A minibinder against ribosomal protein uL24, mutation by mutation

The starting design is an 82-residue helical minibinder that sits with its second and third helices against bacterial uL24, a protein of the large ribosomal subunit. All structures here are generated by a model, and all effects on binding are predicted from them, not measured.

Target sequence: MALTKFKKGDTVQVITGKDKGKTGKVLEVAKNDFSIMVEGLGLVIKHRRPRKSNEKGQKLTRPTFFAQSKVMLVCSNCGKLSRVSIVTAENGEKSRVCKKCNRTV

Starting binder sequence: SKEKIKQVIEIIEIIFENLNYRKNPDLKQDYEQFLEIKNDPELGEDDQLEELLKIVYGLFLEAPKDKSVRFMKKIVEEIRAQ

A model of the two together, with the target as the first chain:
Amino acid sequence: MALTKFKKGDTVQVITGKDKGKTGKVLEVAKNDFSIMVEGLGLVIKHRRPRKSNEKGQKLTRPTFFAQSKVMLVCSNCGKLSRVSIVTAENGEKSRVCKKCNRTV
Amino acid sequence: SKEKIKQVIEIIEIIFENLNYRKNPDLKQDYEQFLEIKNDPELGEDDQLEELLKIVYGLFLEAPKDKSVRFMKKIVEEIRAQ
């Protein structure tokens, strides 16, 4: 059984779209719409309007949420793009196991 | 539920056809990922549905203003609420 399960702090690589091949650290995972925020990816340029008449507008770059389906986990053990399985230990603790190297990630 | 899975699969296939996935290399790759989930005999029903929802919500982001995609999103939201 191969699943796409992400956690904050995971390293992921973009597998499709304009950022394909880029990697980054997962900042947040949203369950409701199956989106994800990754450090340095999905950046949007915003122009902040002046708050005072004598101020210039500001150019801001911020990350956005994008689809979880566009990334895969980079395994911390084998370094390959991988899906995971969920393994329950005898003490009831659940862990992710890389499907390619069979090690806990 | 198998009925929910069938409904979501049908919606995904309609969206891919409407987006003309065969002429878009990135959408072709997304379609291959969808086929792996659809045809994986070892996925339980709940896991399969969740993986399919990840695919379809990604497609909703691909064409967020398309009228048929918006309609399909409403149907998926109703399926999820059941």
């Amino acid at each position: 059984m191969a699943l796409t399960k992400f956690k904050k702090g995971d390293t992921v690589q973009v597998i499709t779209g304009k950022d394909k091949g880029k990697t980054g650290k997962v900042l947040e995972v949203a369950k409701n719409d199956f989106s994800i925020m990754v450090e340095g990816l999905g950046l949007v340029i915003k122009h902040r309007r002046p708050r005072k008449s004598n101020e210039k507008g500001q150019k801001l770059t911020r990350p956005t949420f994008f689809a979880q389906s566009k990334v895969m986990l980079v395994c911390s053990n084998c370094g390959k793009l991988s899906r995971v399985s969920i393994v329950t230990a005898e003490n009831g603790e659940k862990s992710r196991v890389c499907k390619k190297c069979n090690r806990t990630v | 539920s198998k009925e929910k899975i069938k409904q979501v699969i049908e919606i995904i296939e309609i969206i891919f056809e409407n987006l003309n996935y065969r002429k878009n290399p990135d959408l072709k790759q997304d379609y291959e990922q969808f086929l792996e989930i659809k045809n994986d005999p070892e996925l339980g029903e709940d896991d399969q549905l969740e993986e399919l929802l990840k695919i379809v919500y990604g497609l909703f982001l691909e064409a967020p203003k398309d009228k048929s995609v918006r309609f399909m999103k409403k149907i998926v939201e109703e399926i999820r609420a059941q």

On binder helix 3, Leu53, Lys54 and Tyr57 gather around target Phe34, joined by Arg80 from helix 4. Binder Glu36, Glu50 and Glu62 form salt bridges with target Arg83, Lys5 and Lys70, respectively. On helix 2, binder Asp26 and Gln29 meet the target loop from Ile15 to Lys20. This design is the first reference. Each trial mutates the reference, and only a variant that ranks higher replaces it.

Trial 1 is Y57Q. Assuming the binder acquires it, the complex is predicted to be far less stable. Binder Tyr57 lies against target Asp33 and Phe34, whereas the glutamine variant cannot be placed reliably on the target. A flexible amide is probably a poor substitute for a broad aromatic face.

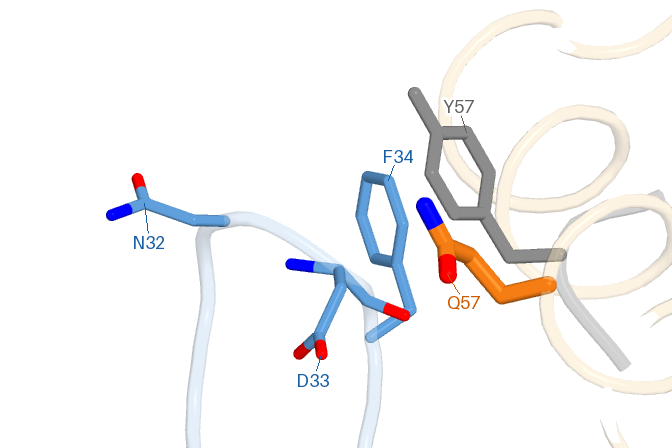
Y57Q laid onto the earlier design's pose, with the old side chain in gray, the new one in orange and target Asn32, Asp33 and Phe34 in blue. Each close-up shows one of several predicted models, with close polar atoms joined by dashes; only those that persist from model to model count as bonds in the text.

In trial 2, the K54I variant is expected to bind more avidly than the reference. Lysine hydrogen-bonds to target Thr4 and leans on Phe34. Isoleucine gives up those hydrogen bonds but nestles among target Lys5, Phe34, Gln68 and Ser69, suggesting that compact nonpolar packing is worth more here. Nearby, target Lys5 switches its salt bridge from binder Glu50 to Asp47. K54I is carried forward.

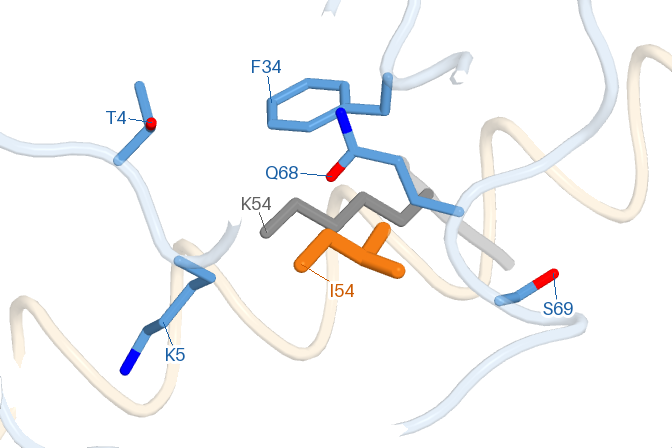
K54I with target Thr4, Lys5, Phe34, Gln68 and Ser69.

Trial 3 combines Q33L and R80M, which seem to hurt predicted binding badly. Binder Gln33 only grazes target Ile15, Ser69 and Arg83, and leucine grazes just Ser69. Methionine loses both the hydrogen bond from binder Arg80 to the backbone of target Asn32 and the contact with target Phe34. This trial alone cannot divide the blame.

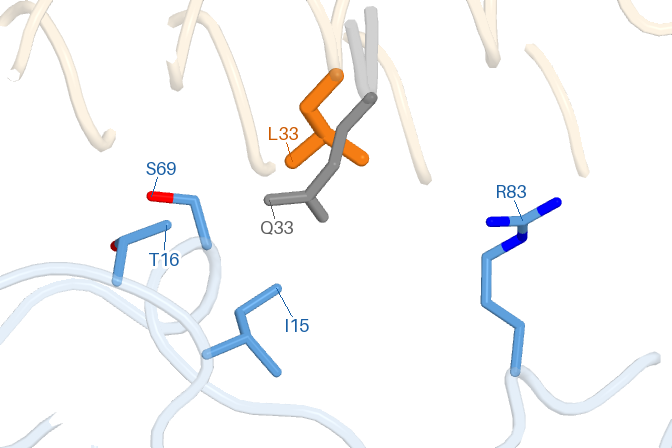
Q33L with target Ile15, Thr16, Ser69 and Arg83.

Trial 4 makes R80A, with which the complex is predicted to be less stable. Alanine reaches neither target Asn32 nor Phe34, and new polar contacts elsewhere, with target Lys70 and Arg83, do not compensate. Cutting the long side chain back to a methyl group may leave this edge of the interface less well packed.

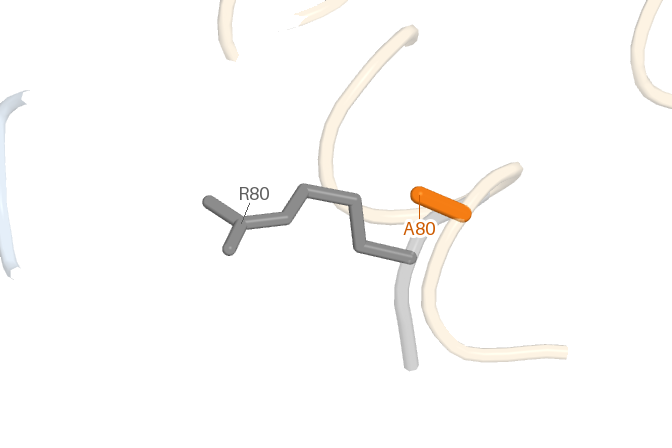
R80A, with the old binder laid onto the new pose and no target residue near enough to draw.

In trial 5, the variant carrying Q29I and L61I is predicted to bind more avidly than the reference. Binder position 29 trades hydrogen bonds to target Lys20 and the Ile15 backbone for packing against Thr16, while position 61 stays against target Ala67. Binder Asp26 also settles onto target Thr16, and binder Asp47 onto target Ile86. Exposed hydrogen bonds compete with water, so the trade may be favorable, but neither mutation can be credited alone. Both join the reference.

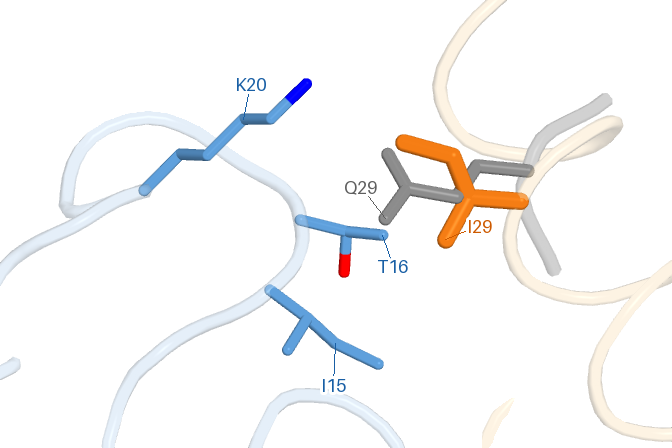
Q29I with target Ile15, Thr16 and Lys20.

The I54N mutation of trial 6 seems to hurt the modelled complex severely. Where isoleucine fits closely, asparagine merely brushes target Phe34, Gln68 and Ser69. Binder Ile37 also parts from target Arg83, and binder Asp47 from target Ile86. Asparagine is not much smaller than isoleucine, so its polarity and shape are the likely problems.

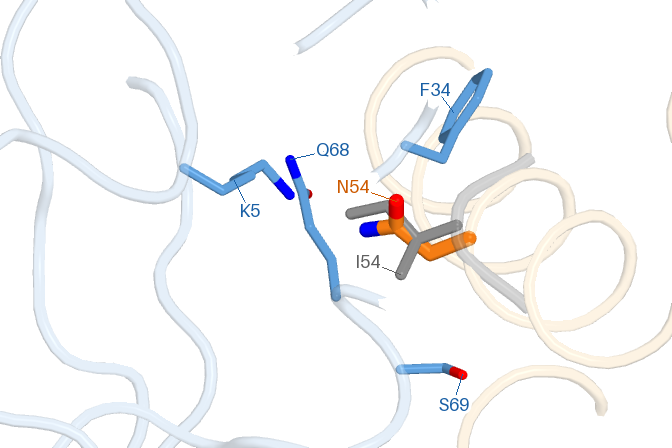
I54N with target Lys5, Phe34, Gln68 and Ser69.

Trial 7 takes R80M alone, and the complex is expected to be about as stable as before. In the current reference, binder Arg80 rests on target Phe34 without the earlier hydrogen bond, and methionine makes no lasting contact. Neither did alanine, so contacts do not explain their different outcomes. Suspicion for trial 3 shifts toward Q33L, although the reference has changed since then. Arginine stays.

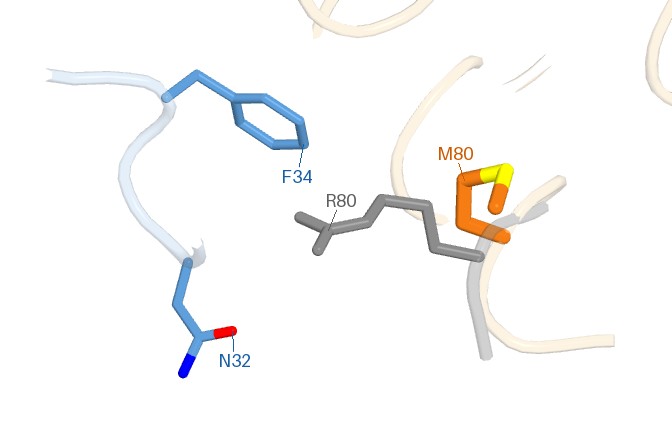
R80M with target Asn32 and Phe34.

In trial 8, the D26H variant is predicted to bind less avidly than the reference. Binder Asp26 sits against target Thr16 and hydrogen-bonds to the backbone of Gly17. Histidine loses that bond and only skims the threonine. A small carboxylate, a good partner for backbone NH groups, probably fits this loop better than a ring.

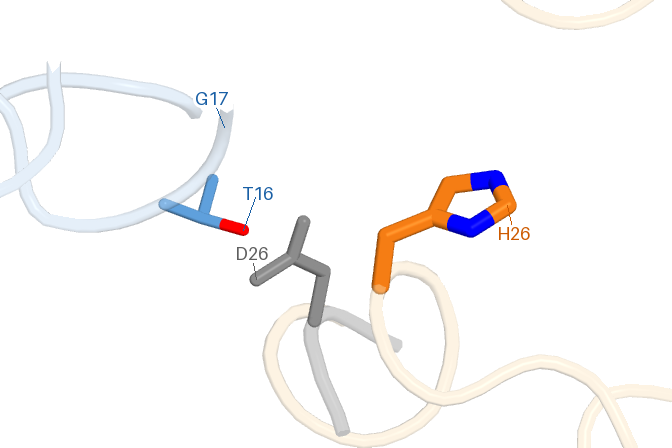
D26H with target Thr16 and Gly17.

Trial 9 introduces D30Y, which seems to do almost nothing to predicted binding. Binder Asp30 is at the fringe of target Thr16 and Ser69. Tyrosine lies against both, reaches target Lys70 and hydrogen-bonds to the threonine, while binder Gln33 loses contact with target Ile15. Added contacts do not guarantee a better design, and the mutation is not kept.

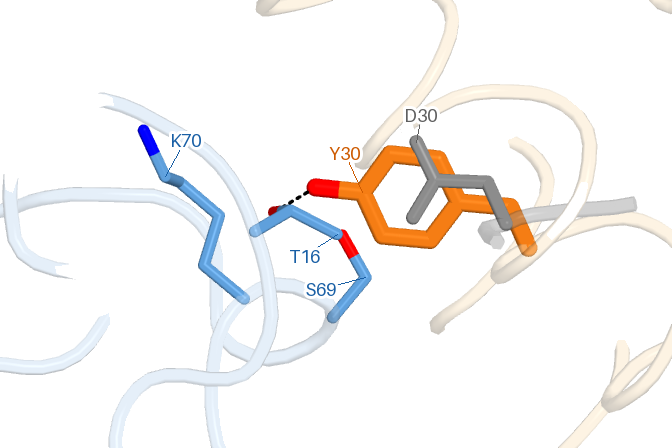
D30Y with target Thr16, Ser69 and Lys70.

With I54P, in trial 10, the complex is predicted to be much less stable. Of the isoleucine's target partners, proline retains only Phe34, and binder Asp47 loses its hydrogen bond to the backbone of target Ile86. Proline also lacks the backbone NH that a helix relies on, so it may distort helix 3.

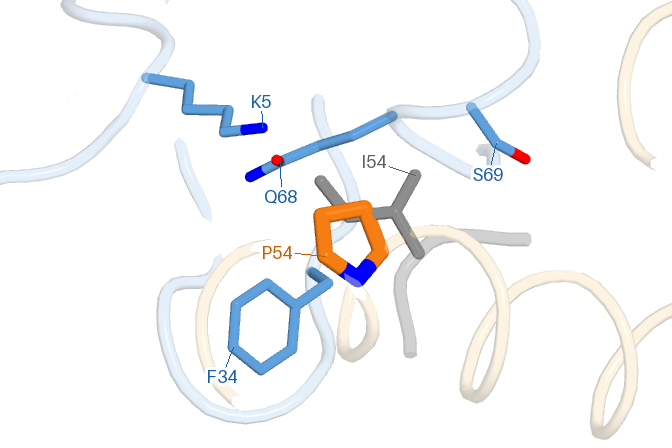
I54P with target Lys5, Phe34, Gln68 and Ser69.

In trial 11, the E50F variant is expected to bind far less avidly than the reference. Binder Glu50 rests against target Lys5, while phenylalanine spreads across target Leu3, Thr4, Lys5 and Phe34. Meanwhile, binder Asp26, Asp47 and Glu51 lose their packing against target Thr16, Ile86 and Lys5, respectively. The ring may shift the binder out of its seat, and removing a negative charge beside a lysine may add to the cost.

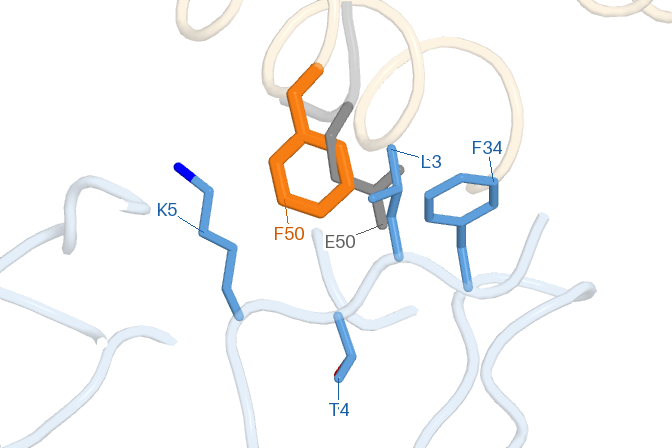
E50F with target Leu3, Thr4, Lys5 and Phe34.

Trial 12 makes Y57I, which seems to hurt predicted binding greatly. Both side chains touch target Phe34, and the loss of contact between binder Ile54 and target Lys5 hardly explains so large an effect. Taken with Y57Q, the result suggests that being nonpolar is not enough here and that the flat ring matters.

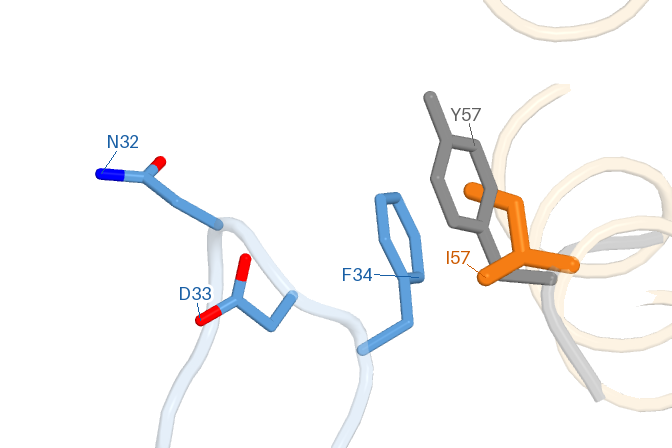
Y57I with target Asn32, Asp33 and Phe34.

Trial 13 pairs G58M with E62L. If the binder acquires both, the complex is expected to be far less stable. Binder Gly58 lies just within reach of target Ala67 and Ser69, and binder Glu62 forms a salt bridge with target Lys70. The variant has no dependable placement. Methionine may crowd a tight spot, and leucine cannot keep the charge pair, but the two effects cannot be separated.

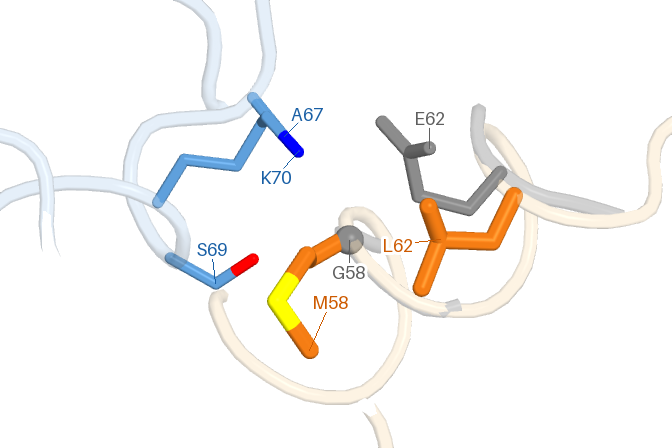
G58M and E62L laid onto the earlier design's pose, with target Ala67, Ser69 and Lys70.

In trial 14, the E36D variant is predicted to bind about as well as the reference. Aspartate is one methylene shorter than glutamate but keeps the salt bridge with target Arg83, whose long side chain can presumably absorb the difference. The reference keeps glutamate.

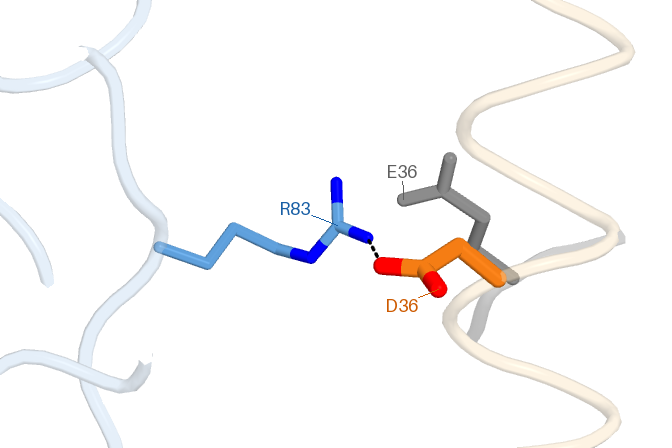
E36D with target Arg83.

The E51R mutation of trial 15 seems to hurt the computed interaction sharply. Binder Glu51 forms a salt bridge with target Lys5, and arginine puts a positive charge beside that same lysine. It gains a hydrogen bond to the backbone of target Val84, but binder Asp47 loses its own to target Ile86. Turning attraction into repulsion is the likeliest cause.

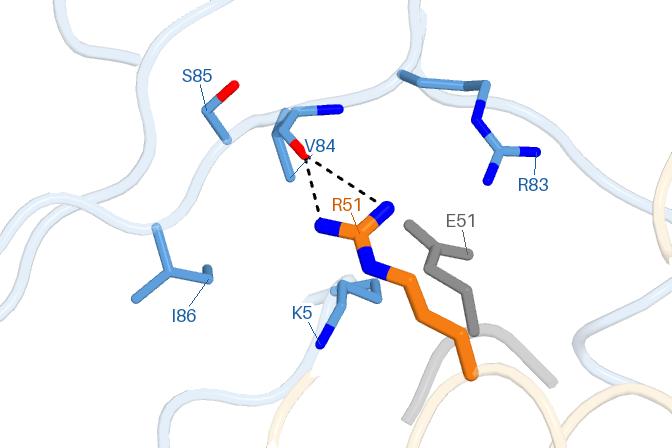
E51R with target Lys5, Arg83, Val84, Ser85 and Ile86.

Given I61T, in trial 16, the complex is predicted to be about as stable as before. Isoleucine presses against target Ala67, while the smaller threonine scarcely reaches it. That contact apparently contributes little, and the reference is unchanged.

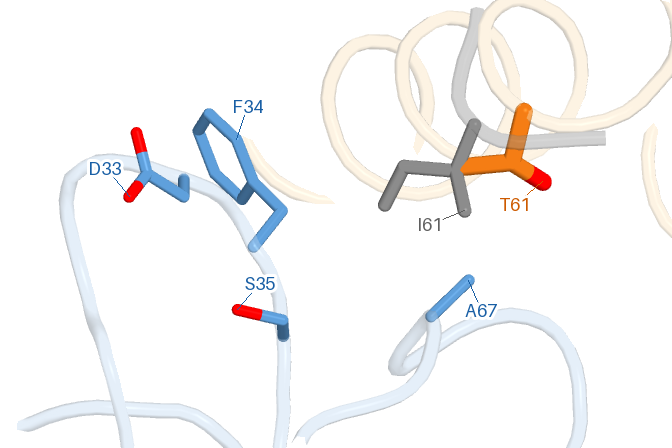
I61T with target Asp33, Phe34, Ser35 and Ala67.

In trial 17, the I54W variant is expected to bind far less avidly than the reference. Isoleucine fits among target Lys5, Phe34, Gln68 and Ser69, but with tryptophan no trustworthy arrangement of the complex emerges. The double ring is probably too large for the space.

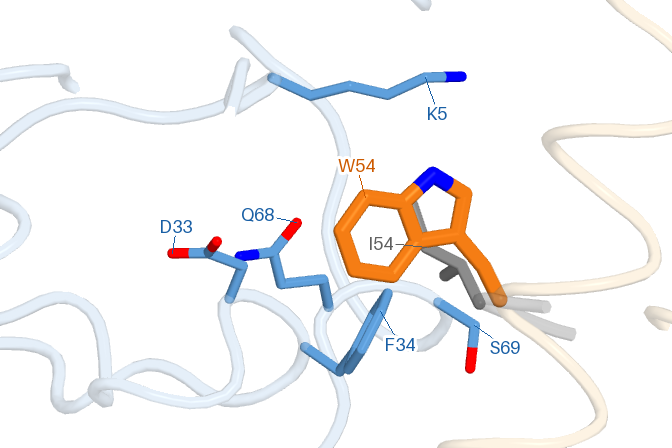
I54W with target Lys5, Asp33, Phe34, Gln68 and Ser69.

Trial 18 makes E51D, which seems to help predicted binding. Aspartate keeps the salt bridge with target Lys5 without lying against it as glutamate does. Binder Asp47 gains contact with target Ser85, and binder Glu50 with target Leu3. The shorter acid may preserve the attraction while letting its neighbors settle closer. E51D is carried forward.

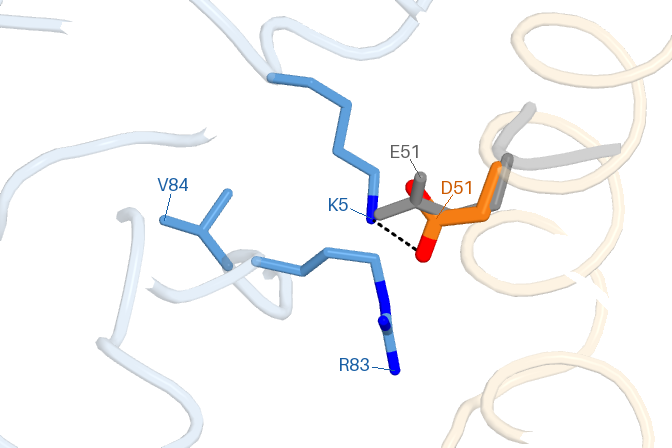
E51D with target Lys5, Arg83 and Val84.

Trial 19 combines E42R and D51V, with which the complex is predicted to be far less stable. In the reference, binder Glu42 is in marginal contact with target Lys99, and binder Asp51 pairs with target Lys5. The variant cannot be positioned with any certainty. Each mutation removes an acid near a target lysine, and one adds a positive charge, so either or both could be responsible.

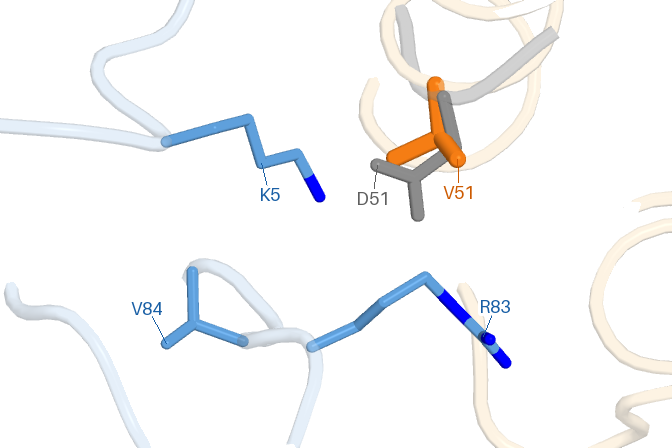
D51V laid onto the earlier design's pose, with target Lys5, Arg83 and Val84.

The best design overall is the one from trial 18, which carries Q29I, E51D, K54I and L61I. It ranks far above the start, and its interface is predicted with confidence.

Final binder sequence: SKEKIKQVIEIIEIIFENLNYRKNPDLKIDYEQFLEIKNDPELGEDDQLEDLLIIVYGLFIEAPKDKSVRFMKKIVEEIRAQ

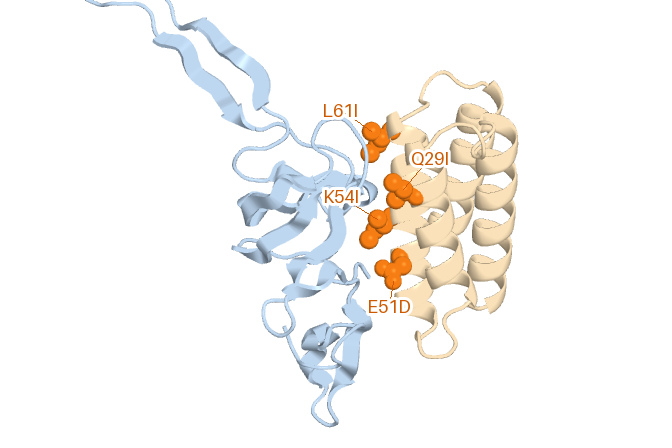
The final complex, with the target in pale blue, the binder in pale orange and the side chains that differ from the start as orange spheres.

The predictions favor a binder that fits closely around target Phe34. Binder position 54 does best with the medium-sized, nonpolar isoleucine, and position 57 with the aromatic tyrosine, with Leu53 packing alongside. Binder position 80 tolerates methionine in place of arginine, though alanine fares worse in an earlier reference. At the target loop around Thr16, the favored binder has Asp26 and Ile29, the latter tested only together with L61I. Binder positions 30 and 61 appear more forgiving.

Around this core, the predictions favor acids facing the target's positive residues. Binder Asp47, Glu50 and Asp51 surround target Lys5, with the shorter acid preferred at 51. Either acid at binder position 36 serves target Arg83. Binder Glu62 and Asp40 pair with target Lys70 and Lys99, although no trial isolates their worth. The changes to avoid in the binder are a polar residue, proline or a bulky ring at 54, loss of the ring at 57, histidine at 26, phenylalanine at 50 and a positive charge at 51.